User: The target is a DUF2190 family protein from Planctomycetota: MAKLIQTGHQIDYTPGADVAAGAVVVQGGLVGVAHTVIPANTLGSLGVSGVYQFDKAAGGGTAIAVGVNAYWDAAESEATADDDEGGNVLLGKAVATAGDAATTVNVLLGN

The starting minibinder is: SRRLEVRLARKAPEGIPVAPSVIVNGDVYEATYDPKENTASADIPDEDAEHVLRNQYVDVPGFGTTHNIKVN

Folding the sequences together gives this model.
Amino acid sequence: MAKLIQTGHQIDYTPGADVAAGAVVVQGGLVGVAHTVIPANTLGSLGVSGVYQFDKAAGGGTAIAVGVNAYWDAAESEATADDDEGGNVLLGKAVATAGDAATTVNVLLGN
Amino acid sequence: SRRLEVRLARKAPEGIPVAPSVIVNGDVYEATYDPKENTASADIPDEDAEHVLRNQYVDVPGFGTTHNIKVN
């Protein structure tokens, strides 16, 4: 038996500490982005679908081509094409090429 | 902007405070929750109001989706 709870573009989330707008929140393999501040111990929401702009390191070897899987490097708070041998959670696919000089990448969330 | 008002399909979550908001087409808008009427209301951009009128559902964090919608 199953029933629809909500459409799934946003999911409910109650953080243990304050979450800033724009924060990337990882729950196992599930990635969400806070659109607004969520105070500690307060039910808010995370965006889990759509195209999001993530920070990216610039420099040689950092390009992320359109259609390539982007992963979240939690330590650096940046998107990367490097899965770090499974250590970085999958974000989804880049929707446009972000070259070596780019400091952001647009990713269609999907994992 | 237009005023969205929704009657919620579920009771308020017990034991935790809720940051009242409405979700329209994936966008999140701050809302006012009226516990007497179990309604949420928010001002939303005209384009999103047209989206609501076409699609006839709104998600509300902590309360699920609702089809009981009024746009003023």
């Amino acid at each position: 038996m199953a029933k629809l709870i909500q459409t799934g573009h946003q999911i409910d989330y109650t953080p243990g500490a304050d979450v800033a707008a724009g924060a990337v929140v990882v729950q196992g393999g599930l990635v969400g982005v806070a659109h607004t501040v969520i105070p500690a111990n307060t039910l808010g929401s995370l965006g889990v679908s759509g195209v999001y702009q993530f920070d990216k390191a610039a420099g040689g070897g950092t390009a992320i081509a359109v259609g390539v899987n982007a992963y979240w490097d939690a330590a650096e708070s940046e998107a990367t094409a490097d899965d770090d041998e499974g250590g970085n959670v999958l974000l989804g696919k880049a929707v446009a090429t972000a070259g070596d000089a780019a400091t952001t990448v647009n990713v269609l969330l999907g994992n | 902007s237009r005023r969205l008002e929704v009657r919620l399909a579920r009771k308020a979550p017990e034991g935790i405070p809720v940051a009242p908001s409405v979700i329209v087409n994936g966008d999140v808008y701050e809302a006012t929750y009226d516990p007497k009427e179990n309604t949420a209301s928010a001002d939303i951009p005209d384009e999103d109001a047209e989206h609501v009128l076409r699609n006839q559902y709104v998600d509300v964090p902590g309360f699920g989706t609702t089809h009981n919608i009024k746009v003023n």

Reply: Every structure and outcome here is a computed prediction, with no binding measurements behind it.

User: Binder Ile16 rests against target Leu43. Before I order I16Y, is it expected to hurt binding?

Reply: Yes, predicted binding suffers badly, and the binder has no reliable placement. The larger aromatic ring may fit poorly beside Leu43.

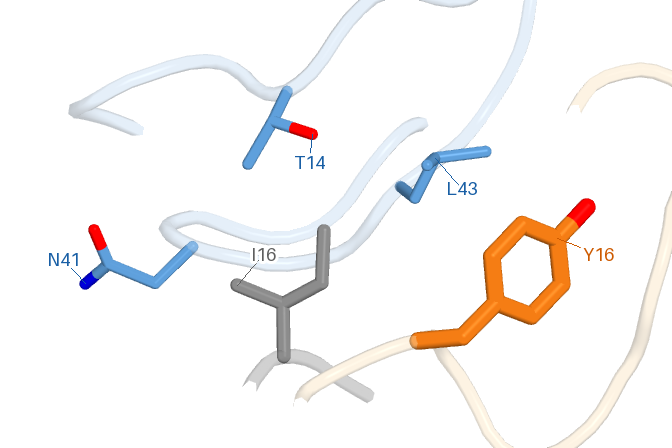
I16Y near target Thr14, Asn41 and Leu43, with the old side chain gray, the new one orange and target residues blue. These views use one predicted model apiece and draw its polar contacts as dashes; only those that persist from model to model count as bonds in the text.

User: The backbone of binder Pro17 hydrogen-bonds to that of target Leu43, and binder Gly62's backbone bonds to target Asp12. Does P17K/G62P make the binder stick better?

Reply: No, modelled binding is far worse. No convincing complex forms, so contacts cannot show whether one mutation or the pairing is responsible.

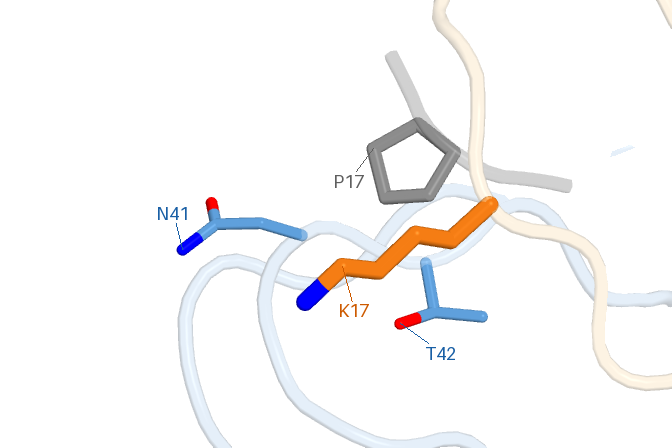
P17K beside target Asn41 and Thr42.

User: Next to Pro17 and its backbone bond, binder Val18 touches target Leu43. Will the target be bound less tightly after P17Q/V18Y?

Reply: Yes, much less tightly in the prediction, with the binder's position uncertain. Tyrosine may crowd Leu43, though its effect is not isolated.

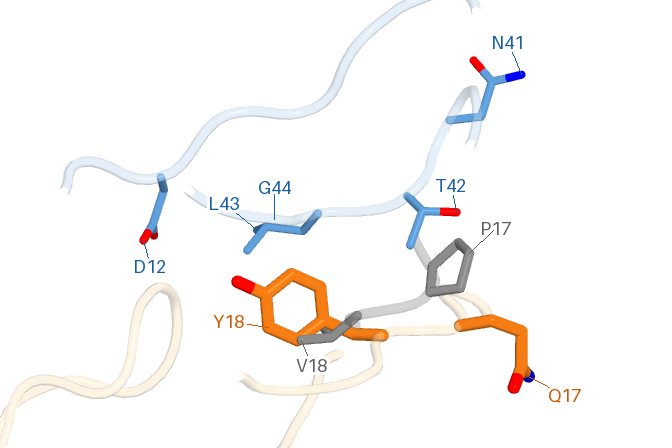
P17Q/V18Y near target Asn41, Thr42 and Leu43.

User: Binder Ser1 has no lasting contact, while Asp59 lies against target Gln6 and Thr7 and hydrogen-bonds to the latter. Is S1Q/D59Q better, worse or a tie?

Reply: Worse, by a wide computed margin, and without a dependable pose. The longer, neutral glutamine may disrupt aspartate's hydrogen bonds, but Ser1 changes too.

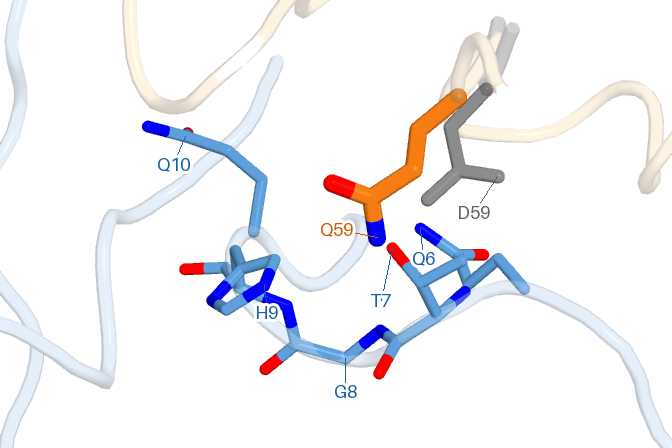
D59Q beside target Gln6, Thr7 and His9.

User: Target Gln10 touches binder Ile23 and hydrogen-bonds to the backbone of binder Gly26. Would ordering I23N/G26L cost me binding?

Reply: Yes, predicted binding drops sharply and the docking becomes unclear. Losing a hydrophobic strand residue or restricting a flexible glycine could each contribute.

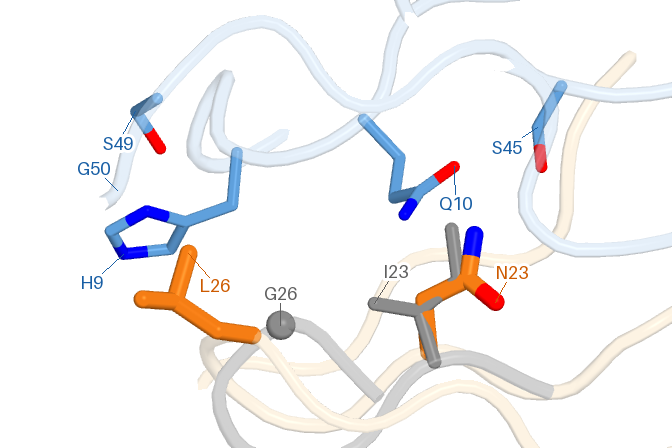
I23N/G26L near target His9, Gln10 and Ser49.

User: Binder Ala19 shares a backbone hydrogen bond with target Leu43, and binder Ile23 meets target Gln10. Does A19E/I23L improve binding?

Reply: No, it is predicted to be much worse, with no settled arrangement. The added charge or leucine's different branching might be responsible.

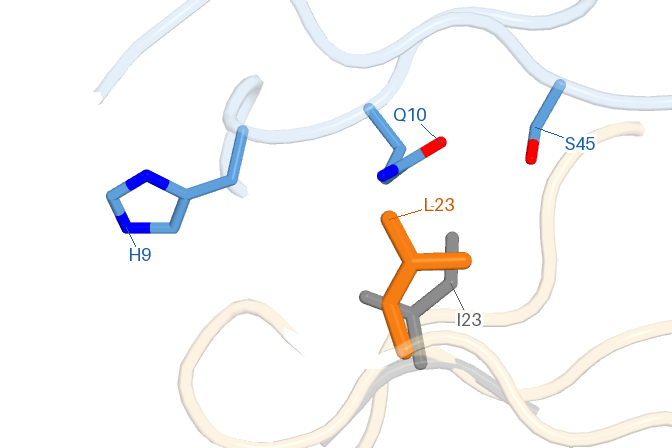
I23L near target His9, Gln10 and Ser45.

User: Binder Pro61 sits against target Ser45, and binder Thr65 pairs backbones with target Ile5. Does P61E/T65G loosen the grip?

Reply: Yes, the modelled grip is far looser, and no trustworthy pose emerges. Both mutations could make this stretch of the binder more flexible.

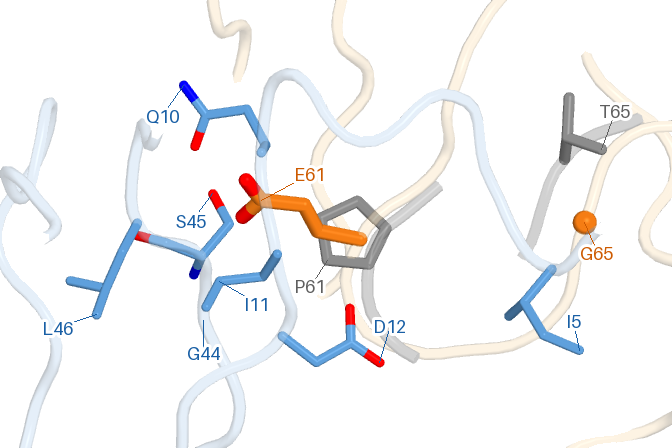
P61E/T65G with target Ile5, Asp12 and Ser45.

User: Binder Arg10 leans on target Ile5, while binder Pro13 grazes target Leu43. How would you tag R10V/P13G: better, worse or tie?

Reply: Far worse, as computed, with the interface unresolved. Valine may be too short to reach Ile5, and glycine may slacken the loop.

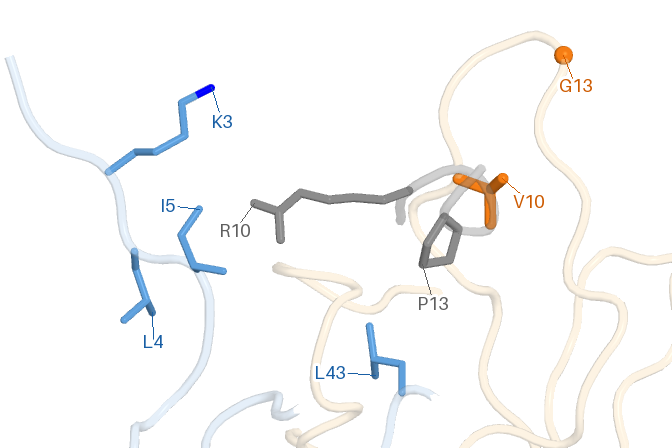
R10V/P13G near target Lys3, Ile5 and Leu43.

User: P61E alone replaces the binder proline that meets target Ser45. Before it goes on my order sheet, does it hurt?

Reply: Yes, this mutation is enough for a large predicted loss and an uncertain pose. Glutamate may be repelled by nearby target Asp12.

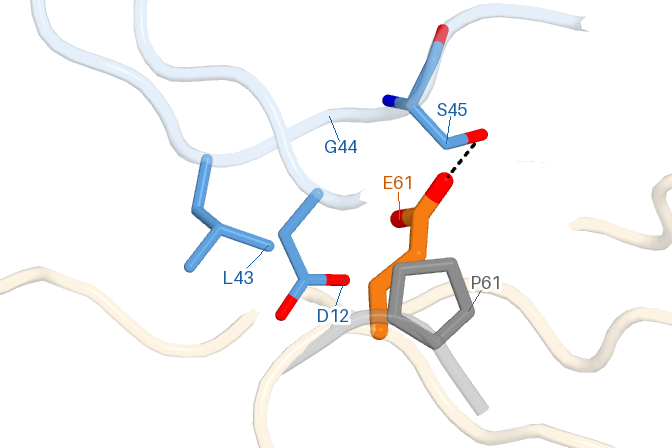
P61E near target Asp12, Leu43 and Ser45.

User: Binder Val18 and Pro61 contact target Leu43 and Ser45, respectively. Does V18F/P61S stick better?

Reply: No, predicted binding is much poorer, with no credible placement. As with V18Y, an aromatic ring may be too bulky, but neither variant isolates it.

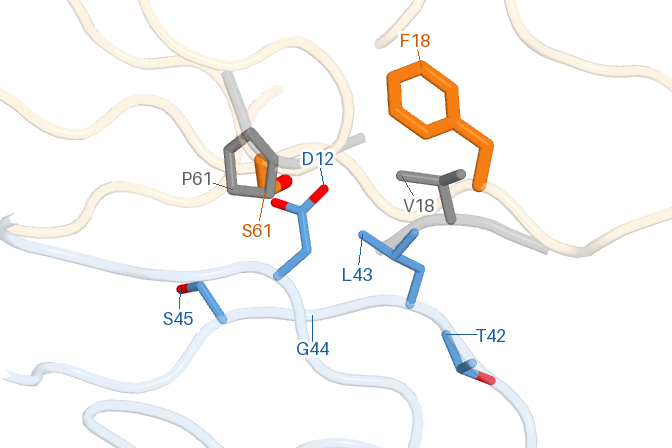
V18F/P61S near target Asp12, Leu43 and Ser45.

User: Will the target be held less tightly after V18I, at the binder valine touching target Leu43?

Reply: No, more tightly by prediction, and this variant replaces the start as the working design. Ile18 still contacts Leu43, and its extra carbon probably fills the space better while retaining valine's branching.

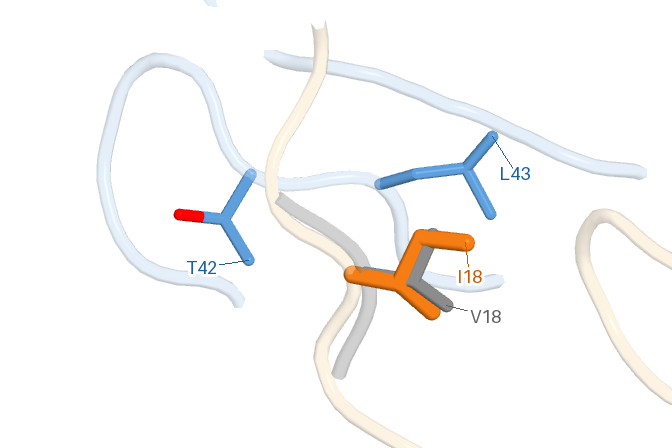
V18I beside target Thr42 and Leu43.

User: Binder Pro17 now touches target Asn41 besides bonding to Leu43, and binder Gly26's backbone bonds to target Gln10. Is P17K/G26Y better, worse or a tie?

Reply: Better in the prediction, so both mutations are carried forward. Both backbone bonds survive, Lys17 meets target Thr42, and Tyr26 lies against target His9 and Ser49. Binder Thr65 trades a hydrogen bond to target Ile5 for packing along Leu4, Ile5 and Gln6. The broader contact may explain the gain, though neither mutation can be credited alone.

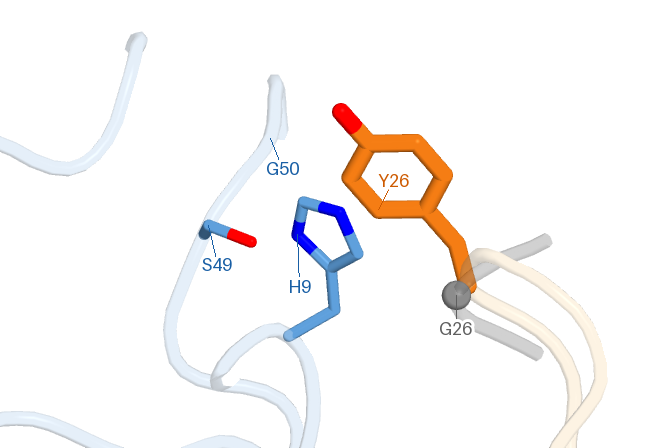
G26Y with target His9, Ser49 and Gly50.

User: Binder Pro61 now only skims target Asp12 and Leu43 through Ser45, while binder Gly62's backbone bonds to Asp12. If I order P61G/G62P, will binding suffer?

Reply: No, it is actually predicted to help, and becomes the working design. The pose shifts, with Pro62 against target Asp12 and Leu43 and Gly61 brushing target Gln10 and Ser45. Binder Arg10 gains packing and a hydrogen bond with target Ile5, and binder Ser21 bonds to Gln10, while binder Tyr26 loses its Gln10 bond and its packing against target His9. Glycine may give the neighbouring proline room to settle, which could explain the contrast with P17K/G62P.

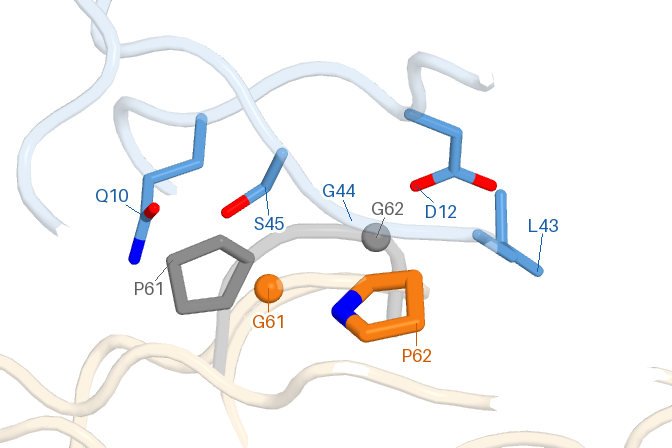
P61G/G62P near target Gln10, Asp12, Leu43 and Ser45.

User: Binder Arg10 touches target Ile5 and bonds to its backbone, and binder Ile18 rests on target Leu43. Does R10K/I18V strengthen binding?

Reply: No, predicted binding stays roughly level, so the working design stands. Lys10 keeps arginine's contacts, while Val18 hardly reaches target Thr42 and Leu43. Binder Phe63 gains contact with target Asp12, perhaps offsetting the lost links from binder Ile23 to target Gln10 and from binder Asp59 to target His9's backbone.

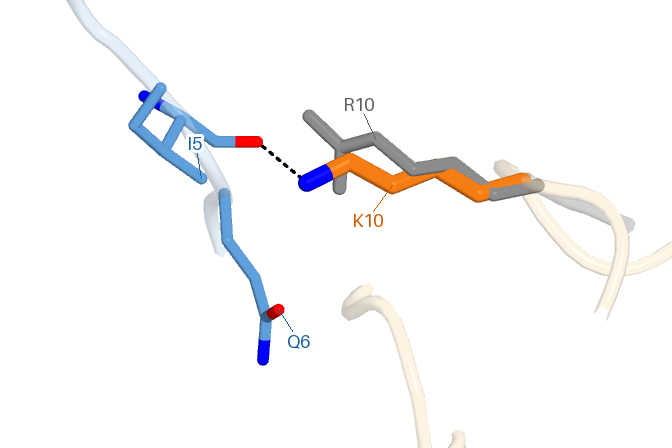
R10K beside target Ile5 and Gln6.

User: Binder Ile18 meets target Leu43, while binder Ser21 touches target Thr36 and bonds through its backbone to target Gln10. Is binding weaker after I18V/S21A?

Reply: Yes, far weaker as modelled, with no clear docking. Reduced packing against Leu43 is plausible, but the two mutations are not separated here.

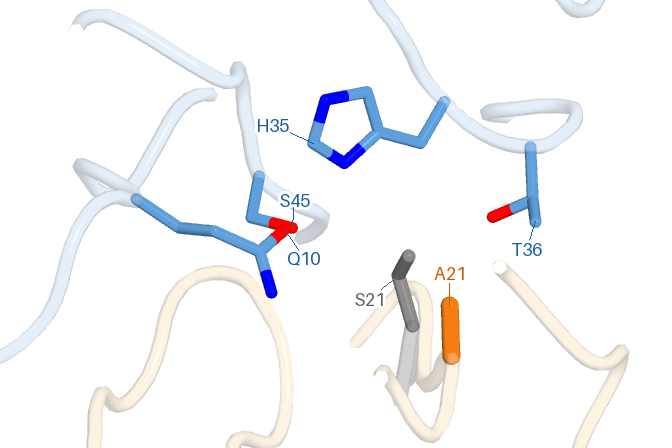
S21A near target Gln10, His35 and Thr36.

User: Tag I18V alone, which shortens the binder side chain against target Leu43: better, worse or tie?

Reply: Worse, with a large predicted loss and no reliable pose. Isoleucine's extra carbon seems important in this design, although the contacts do not explain why valine is tolerated alongside R10K.

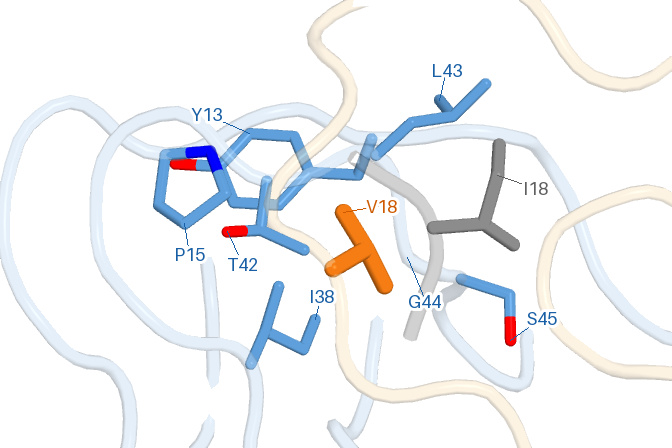
I18V near target Thr42, Leu43 and Gly44.

User: Binder Arg10 engages target Ile5, and binder Val28 sits against target His35. Before I order R10K/V28K, does it damage binding?

Reply: Yes, severely in the prediction, leaving the complex undefined. Since R10K is tolerated in another variant, suspicion falls on V28K, which puts a long, charged side chain at a compact hydrophobic contact.

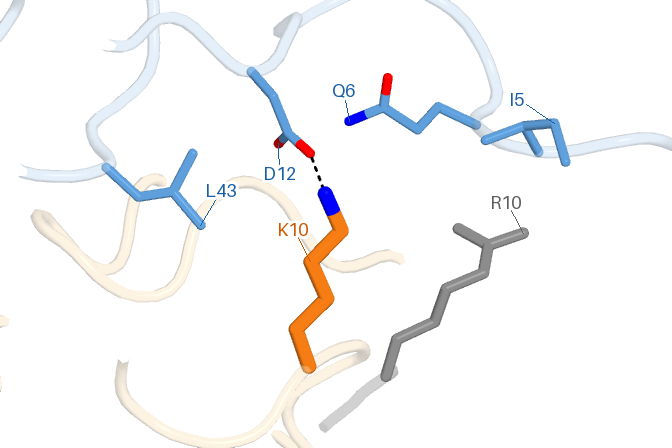
R10K with target Ile5, Gln6, Asp12 and Leu43.

User: R10K/S21A changes the binder arginine at target Ile5 and the binder serine at target Gln10 and Thr36. Does it stick better?

Reply: Yes, predicted binding improves, making this the working design. Lys10 keeps the bond to Ile5's backbone, and Ala21 keeps serine's contacts, suggesting the hydroxyl is dispensable. Binder Tyr57 and Asp59 gain packing against target His9 and Gln10, respectively, while binder Ile23 leaves Gln10 and binder Thr65 loses some hydrogen bonding to target Thr7. These exchanges do not clearly explain the gain.

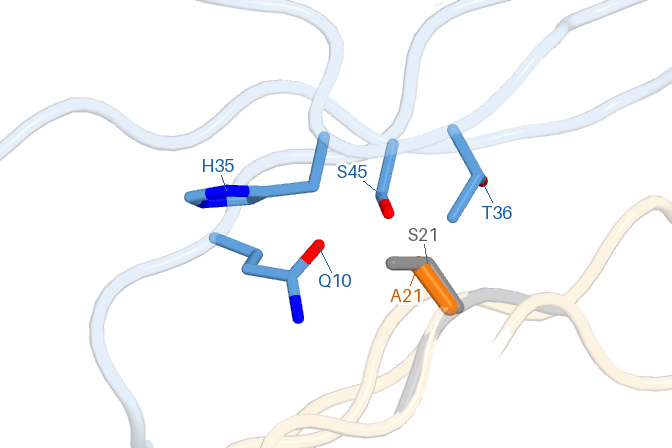
S21A with target Gln10, His35, Thr36 and Ser45.

User: Which design is best overall, and what does this target want?

Reply: The best carries R10K/P17K/V18I/S21A/G26Y/P61G/G62P and is predicted to bind far better than the start, with a confidently modelled interface: SRRLEVRLAKKAPEGIKIAPAVIVNYDVYEATYDPKENTASADIPDEDAEHVLRNQYVDVGPFGTTHNIKVN

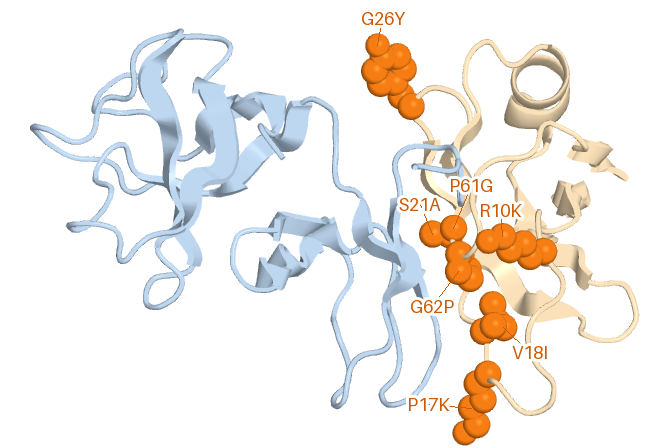
The final complex, with the target pale blue, the binder pale orange and side chains that differ from the start as orange spheres.

The predictions favor surrounding target Leu43 with hydrophobic binder residues: Ile16, Ile18, Pro62 and Phe63. Isoleucine at 18 is the only gain isolated by a single mutation, while Pro62 is favored together with Gly61. Compact nonpolar side chains also suit target His35, met by binder Ile23 and Val28, and target Thr36, met by binder Ala21 alongside Glu30.

The polar contacts rely heavily on backbone atoms. Binder Lys17 and Ala19 pair with target Leu43, and the backbones of binder Ala21, Phe63 and Thr65 bond to target Gln10, Asp12 and Thr7, respectively. A long basic side chain at binder position 10 reaches the backbone of target Ile5, and aspartate at 59 reaches that of target His9.

The predictions disfavor tyrosine at binder position 16, glutamate at 61 and, usually, a return to valine at 18. Aromatics at 18, lysine at 28 and glutamine at 59 also look risky, though they appear only in paired mutations. Combinations need judging in context, since P17K and G62P fare poorly together in the starting design yet both belong to the best one.